Design review of a minibinder against a bacterial EF-hand domain-containing protein

The target, a bacterial EF-hand domain-containing protein or one domain of it: MAKREFKNKRIKVIVKNIADDFRYSQDMGEYALLFYKADGDGMISGAQIDKMLEYVTTGLEELSKNIEWREEFLKDNAGIDEIKMLTNMKIIEEEYIELRNFLTK

The starting binder, 69 residues long: NEKEEAVKKAKEYVDKALKKATPEQKEILEKGFEAFKKIMSGELTLDEAYKENPKIHFQPINQVRFFLN

Modelled complex:
Amino acid sequence: MAKREFKNKRIKVIVKNIADDFRYSQDMGEYALLFYKADGDGMISGAQIDKMLEYVTTGLEELSKNIEWREEFLKDNAGIDEIKMLTNMKIIEEEYIELRNFLTK
Amino acid sequence: NEKEEAVKKAKEYVDKALKKATPEQKEILEKGFEAFKKIMSGELTLDEAYKENPKIHFQPINQVRFFLN
């Protein structure tokens, strides 16, 4: 499997954002190390694509369920912080969709 | 420090959400928050959290950067 360069600036930003999330907690697990390396290299190897796709696919399932639940919760309880958080979750969901599409090409 | 503030804001959210949570949602919220605290403290990685509770959805760490805005 050939390496995939992050020629699209959008994909580079998405990978960096996810790596930064892991850096925030100083995570050193397999997912974190994968994103740290991909961010530093500006590419992902074919051997690592499946692991990154696993992370993103799981994350999309979780985000989708959490977004649905929070939308239901907010019907009668919308404060500015809750709306901002929901908006941020939808932004992250779009990032994961774009990254997944990149990884499956 | 930002980790402590993120945990505090996550607790505020969880406490509000628990008031309207179904039994299934309560389990997700409680176990998810405990894992989030351990991740913020460095006691747990995301990989380990999934291994311990494969049915609990743990991507709360992707929300941390937005709690602090």

The site is mostly helical. On the target, it includes a stretch from Asp21 to Tyr31 that mixes acidic and aromatic residues, a surface around Tyr55, and a region bearing Trp69, Arg70, Met85 and Met89. The binder has four helices, and the fourth supplies much of the starting interface. All structures and binding outcomes here are computed, and none is measured. Each trial modifies the current lead, meaning the best design so far.

The first trial puts phenylalanine in place of Tyr13, and the variant's predicted grip on the target loosens. In helix 1, the tyrosine hydrogen-bonds to target Arg70 and rests against that residue and Met85. Phenylalanine keeps the ring but lacks the hydroxyl, and the variant cannot be placed reliably on the target. The hydrogen bond may help fix the starting pose, and Tyr13 stays.

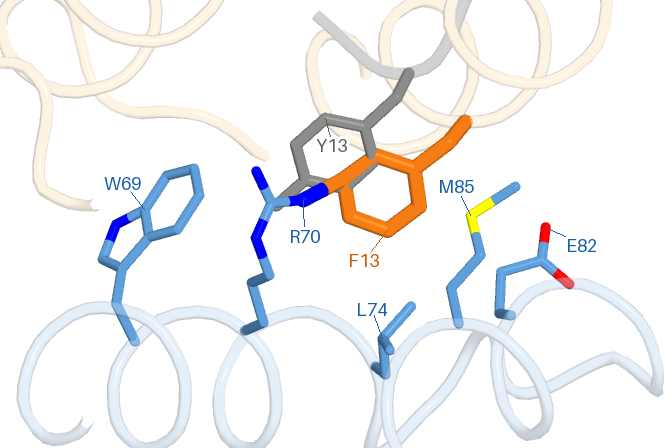
Phenylalanine (orange) in place of binder Tyr13 (gray), with target residues including Arg70, Glu82 and Met85 in blue. Each close-up shows one of several predicted models, with close polar atoms joined by dashes; the discussion ignores those that don't recur across predictions.

The next trial assesses phenylalanine in place of Asn62, and the variant is predicted to bind less strongly than the current lead. This helix 4 asparagine hydrogen-bonds to target Tyr55 and Tyr96. No dependable pose emerges for the variant, so a poor fit of the large, rigid ring is only an inference. The substitution is dropped.

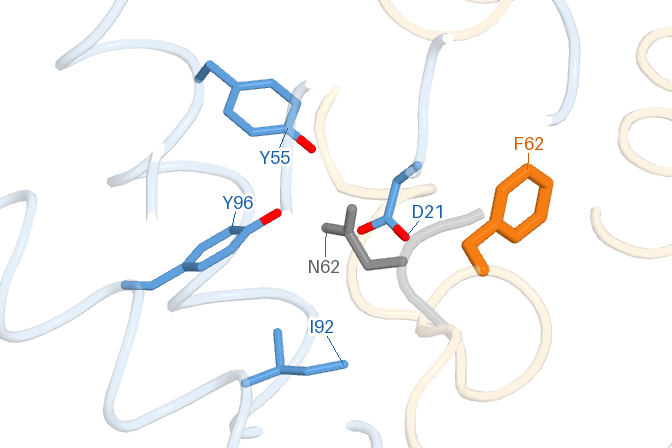
Phenylalanine in place of Asn62, overlaid on the earlier design's pose, with target Asp21, Tyr55, Ile92 and Tyr96.

With isoleucine in place of Val64, the binder is expected to grip the target worse. The valine, also in helix 4, lies against target Tyr24. Isoleucine adds just one carbon, yet the binding geometry becomes uncertain. Space may be tight here, though there are no reliable new contacts to confirm it. Valine is kept.

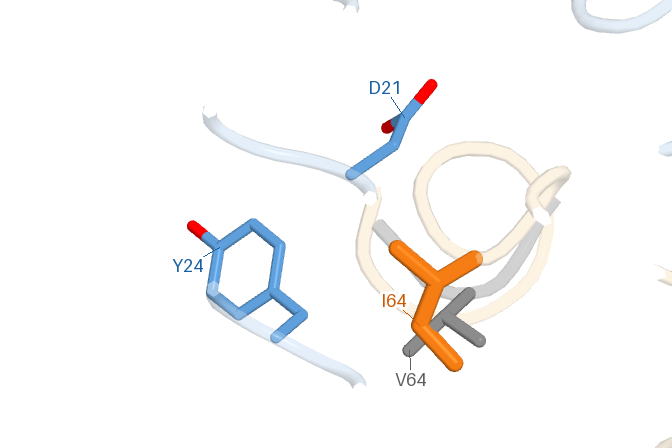
Isoleucine in place of Val64, with target Asp21 and Tyr24.

The next substitution is lysine in place of Arg65, and in predicted binding it underperforms the current lead. From helix 4, the arginine forms salt bridges with target Asp21 and Glu95. Lysine preserves the charge but yields no trustworthy pose, which suggests that arginine's reach and broad guanidinium group matter for spanning the two acids. Arg65 remains.

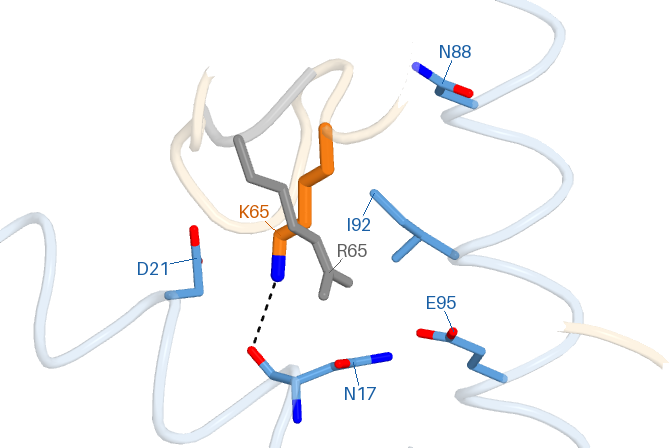
Lysine in place of Arg65, with target residues including Asp21, Ile92 and Glu95.

With the current lead as the baseline, phenylalanine in place of Gln63 greatly raises predicted affinity. The helix 4 glutamine hydrogen-bonds to target Arg70 and touches Met89, whereas the phenylalanine settles against target Met85, and the pose shifts. Methionine's flexible, sulfur-containing side chain is a good partner for an aromatic ring.

Elsewhere, binder Lys16 moves its salt bridge from target Glu82 to Asp81. Binder Thr45 gains a hydrogen bond to target Asp27 and leaves Gly29, while binder Leu46 trades target Tyr55 for Asp21. The gain may owe as much to this reseating as to the ring's own contact. The variant becomes the current lead.

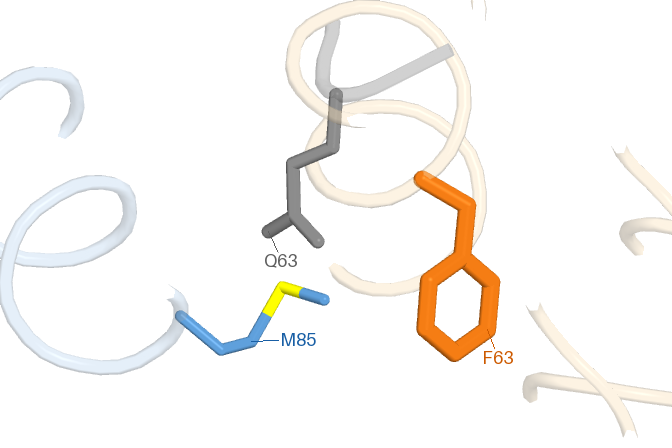
Phenylalanine in place of Gln63 beside target Met85, with the earlier binder overlaid on the variant's pose.

Phenylalanine in place of Asn62 is now tried on this background, and the modelled grip loosens. In the shifted pose, the asparagine touches target Met85 and hydrogen-bonds to target Asn88 through both side chain and backbone. Phenylalanine contacts target Met85 and Met89 without those bonds, and binder Asp47 loses its bond to the backbone of target Ala32. The rigid ring may be an awkward shape for this spot, and it is not retained.

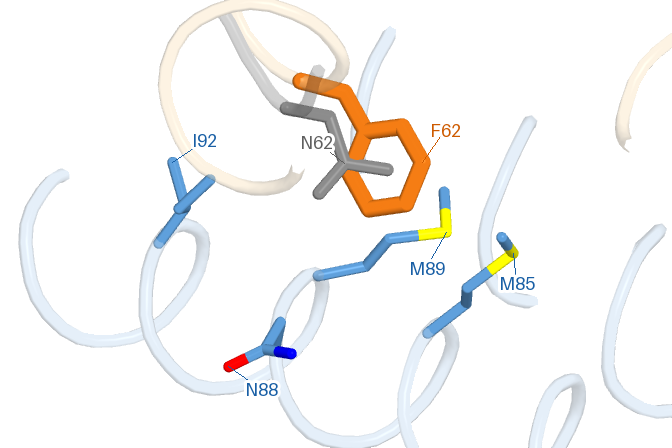
Phenylalanine in place of Asn62, with target Met85, Asn88, Met89 and Ile92.

Assessed for binding, the variant with serine in place of Thr45 is predicted to hold less strongly than the current lead. Either loop residue touches and hydrogen-bonds to target Asp27, so the local contacts do not explain the result. Farther away, binder Asp47 and Tyr50 lose hydrogen bonds to target Ala32 and Thr58 respectively, and binder Phe66 leaves target Asn88. Threonine's branched side chain may steady the loop, and it stays.

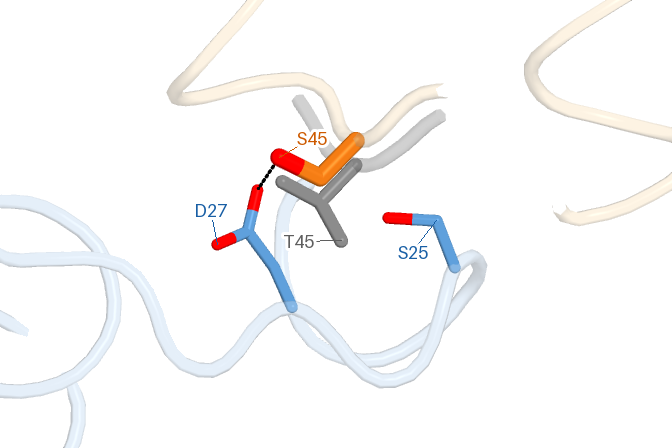
Serine in place of Thr45, with target Ser25 and Asp27.

With arginine in place of Leu46 and tyrosine in place of Phe67, the binder is predicted to grip far worse. In helix 3, the leucine sits against target Asp21 and Phe22, while the arginine keeps the Phe22 contact and bonds to the Asp21 backbone. In helix 4, either ring at position 67 meets target Met85. Binder Thr45 and Asp47 both lose hydrogen bonds to target Asp27, suggesting a disturbed hold on that loop. The two substitutions cannot be judged separately, and both are dropped.

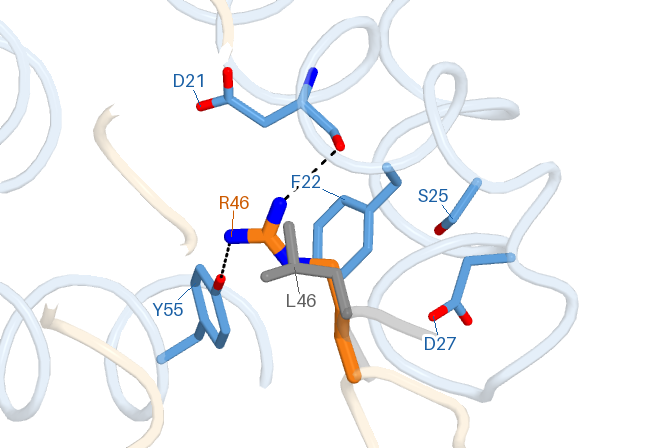
Arginine in place of Leu46, with target residues including Asp21, Phe22 and Asp27.

The next substitution is isoleucine in place of Asp47, which is computed to underperform the current lead. This helix 3 aspartate sits near the like charge of target Asp27, but it also hydrogen-bonds to the backbone of target Glu30, Tyr31 and Ala32. Isoleucine lies against target Phe22, Asp27 and Tyr31 and cannot make those side-chain bonds. The salt bridge from binder Lys51 to target Glu30 also goes. The bonds to the backbone appear to be worth the repulsion, and aspartate is kept.

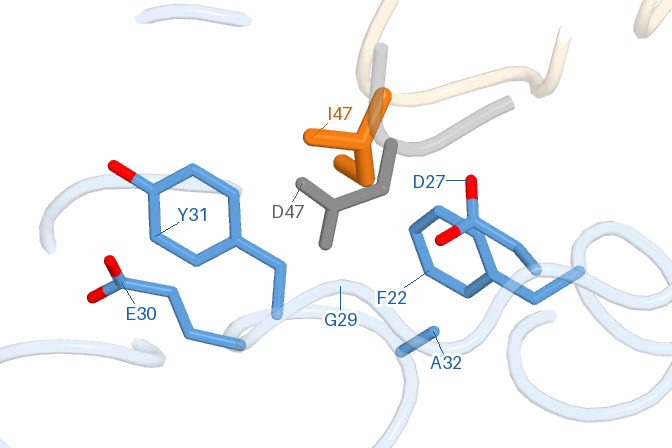
Isoleucine in place of Asp47, with target residues including Asp27, Glu30, Tyr31 and Ala32.

Relative to the current lead, serine in place of Lys20 keeps predicted affinity about at baseline. The helix 1 lysine lies along target Phe73 and Asn77 and bonds to the latter's backbone. Serine retains only the Phe73 contact, so reaching Asn77 seems to add little. The current lead is unchanged.

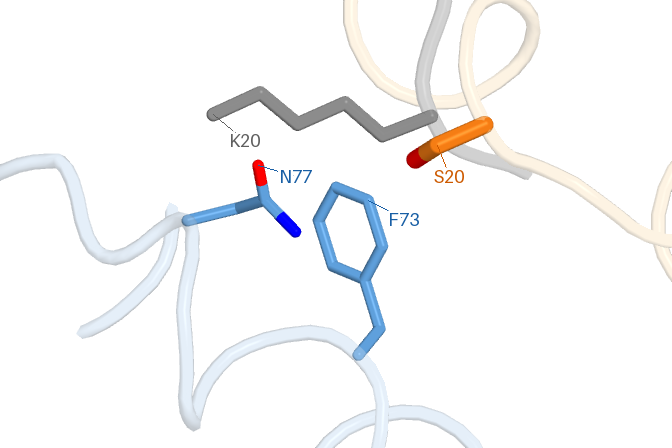
Serine in place of Lys20, with target Phe73 and Asn77.

For the variant with methionine in place of Lys3 and tryptophan in place of Ile61, the predicted grip loosens sharply. Position 3, in helix 1, only grazes target Tyr24 with either side chain. In helix 4, the isoleucine contacts target Asp21, while tryptophan also hydrogen-bonds to it and reaches target Ile18 and Phe22. Meanwhile, binder Asp47 loses its bond to target Ala32, and the backbone of binder Asn62 loses its bond to target Asn88. The bulky indole may nudge the interface out of position, although this trial does not isolate it. Neither substitution is kept.

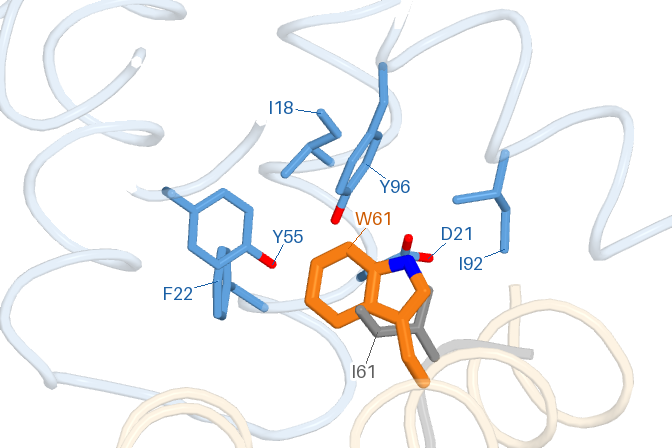
Tryptophan in place of Ile61, with target residues including Ile18, Asp21 and Phe22.

When methionine in place of Asn62 is assessed, the variant is expected to bind about as strongly as the current lead. It gives up the hydrogen bonds to target Asn88 and rests on target Met89 instead of Met85. Among other changes, binder Gln59 gains a bond to target Asn66 and binder Thr45 loses one to target Asp27. The Asn88 bonds therefore seem replaceable, perhaps because a flexible chain can adapt where phenylalanine cannot. With no clear gain, Asn62 stays.

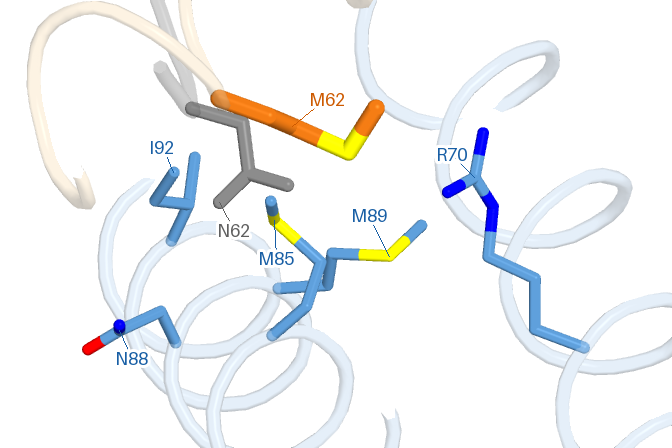
Methionine in place of Asn62, with target residues including Met85, Asn88 and Met89.

With tryptophan in place of Tyr50 and methionine in place of Phe63, the binder is modelled to grip worse. The helix 3 tyrosine lies against target Tyr31, Tyr55 and Thr58 and hydrogen-bonds to Thr58. Tryptophan keeps the packing and adds target Glu54, but lacks that bond. At position 63, the contact with target Met85 disappears and methionine finds no stable partner. Binder Lys16 also loses its salt bridge to target Asp81. Removing the Phe63 ring is a plausible cause, but either substitution could contribute, and both are set aside.

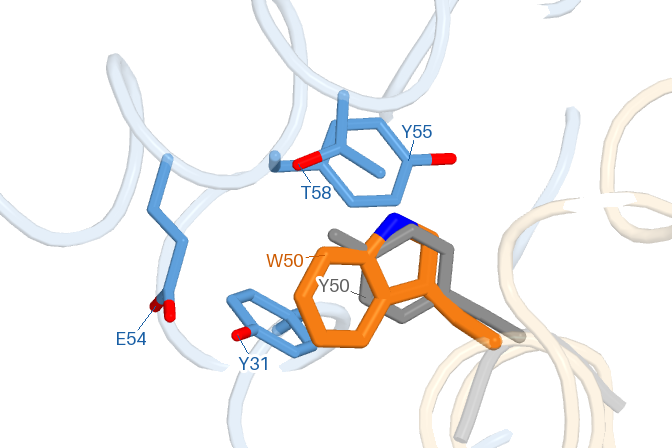
Tryptophan in place of Tyr50, with target Tyr31, Glu54, Tyr55 and Thr58.

The next set is phenylalanine in place of Tyr50 and leucine in place of Phe66, and in predicted binding it outperforms the current lead. Phe50 still lies against target Tyr31, Tyr55 and Thr58, so the lost hydroxyl bond appears dispensable. In helix 4, Leu66 keeps contact with target Met85 and Asn88 and lets go of Lys84. Binder Tyr13 gains a hydrogen bond to target Glu82, binder Leu29 meets target Trp69, and binder Asn62 exchanges packing against target Met85 for a bond to its backbone. The smaller side chains may let the binder settle better, but the credit belongs to the pair. Both are carried into the new current lead.

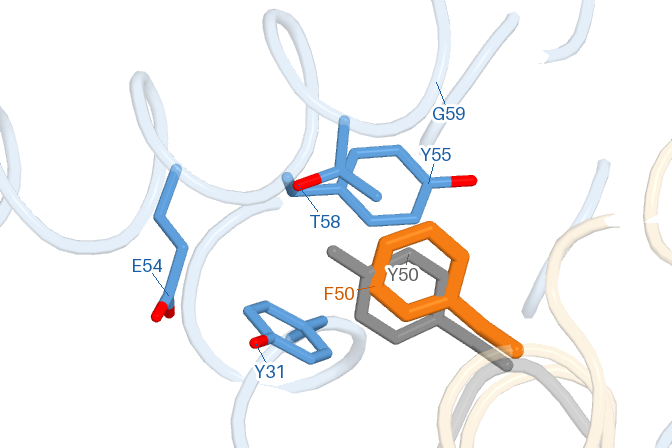
Phenylalanine in place of Tyr50, with target residues including Tyr31, Tyr55 and Thr58.

Against this baseline, lysine in place of Asp47 greatly lowers predicted affinity. The binder's backbone bond to target Asp27 survives, but the aspartate's bonds to the backbone of target Glu30 and Tyr31 vanish. Binder Thr45 also loses its bond to target Asp27, and binder Phe50 leaves target Tyr55. Although its charge complements the nearby acids, lysine, like isoleucine, cannot accept hydrogen bonds through its side chain, which probably explains both results. Asp47 is retained.

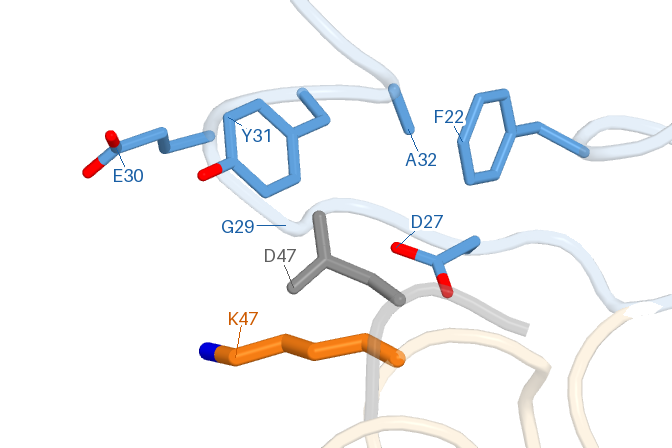
Lysine in place of Asp47, with target residues including Asp27, Gly29, Glu30 and Tyr31.

With tyrosine in place of Arg65, the computed grip on the target loosens greatly. The arginine bridges target Asp21 and Glu95 and leans on Ile92, while the tyrosine variant has no well-defined bound position. A neutral ring cannot form salt bridges, and the earlier lysine result suggests that geometry matters as well as charge. The substitution is dropped.

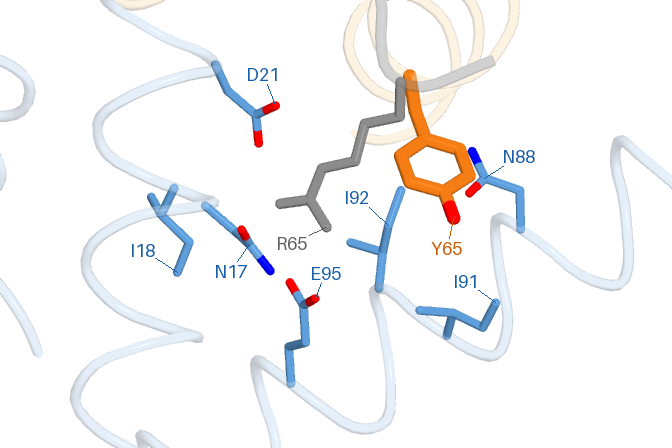
Tyrosine in place of Arg65, overlaid on the earlier design's pose, with target residues including Asp21, Ile92 and Glu95.

The best design overall carries phenylalanine in place of Tyr50, phenylalanine in place of Gln63 and leucine in place of Phe66. It is predicted to bind far better than the starting design, and its interface is modelled with confidence.

Its sequence is: NEKEEAVKKAKEYVDKALKKATPEQKEILEKGFEAFKKIMSGELTLDEAFKENPKIHFQPINFVRLFLN

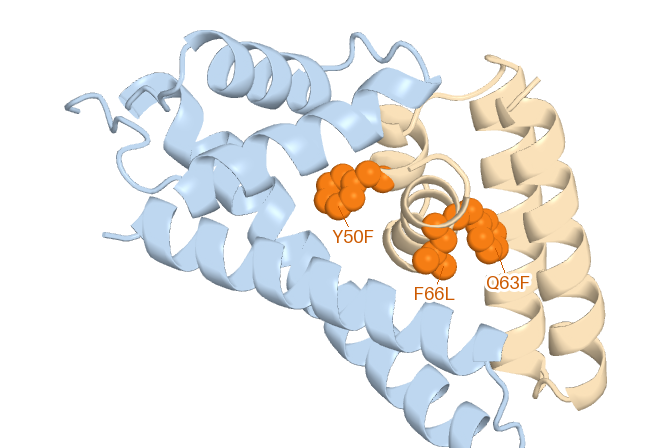
The whole final complex, with the target pale blue, the binder pale orange and the side chains that differ from the start as orange spheres.

The predictions favor a binder that covers target Met85 with hydrophobic side chains from helix 4: phenylalanine at 63, the clearest single gain, alongside Leu66 and Phe67. They also favor a compact aromatic ring at binder position 50 against target Tyr31, Tyr55 and Thr58, though Phe50 is tested only together with Leu66. Binder Leu46 covers target Phe22, and binder Val64 meets target Tyr24. Binder Phe58 sits among target Leu63, Met89, Ile92 and Tyr96, and helix 2 rests on target Trp69, but no trial tests these last contacts directly.

The favored polar anchors on the binder are arginine at 65 between target Asp21 and Glu95, aspartate at 47 against the backbone of target Glu30 and Tyr31, threonine at 45 beside target Asp27, and tyrosine at 13 reaching target Arg70. Binder position 20 tolerates serine, and position 62 tolerates methionine but not phenylalanine. The predictions argue against replacing Asp47 merely to relieve charge repulsion, and against assuming that conservative swaps at 13, 45, 64 or 65 are harmless. Less certainly, since each is tried in a pair, they also disfavor arginine at 46, tryptophan at 50 or 61, and methionine at 63.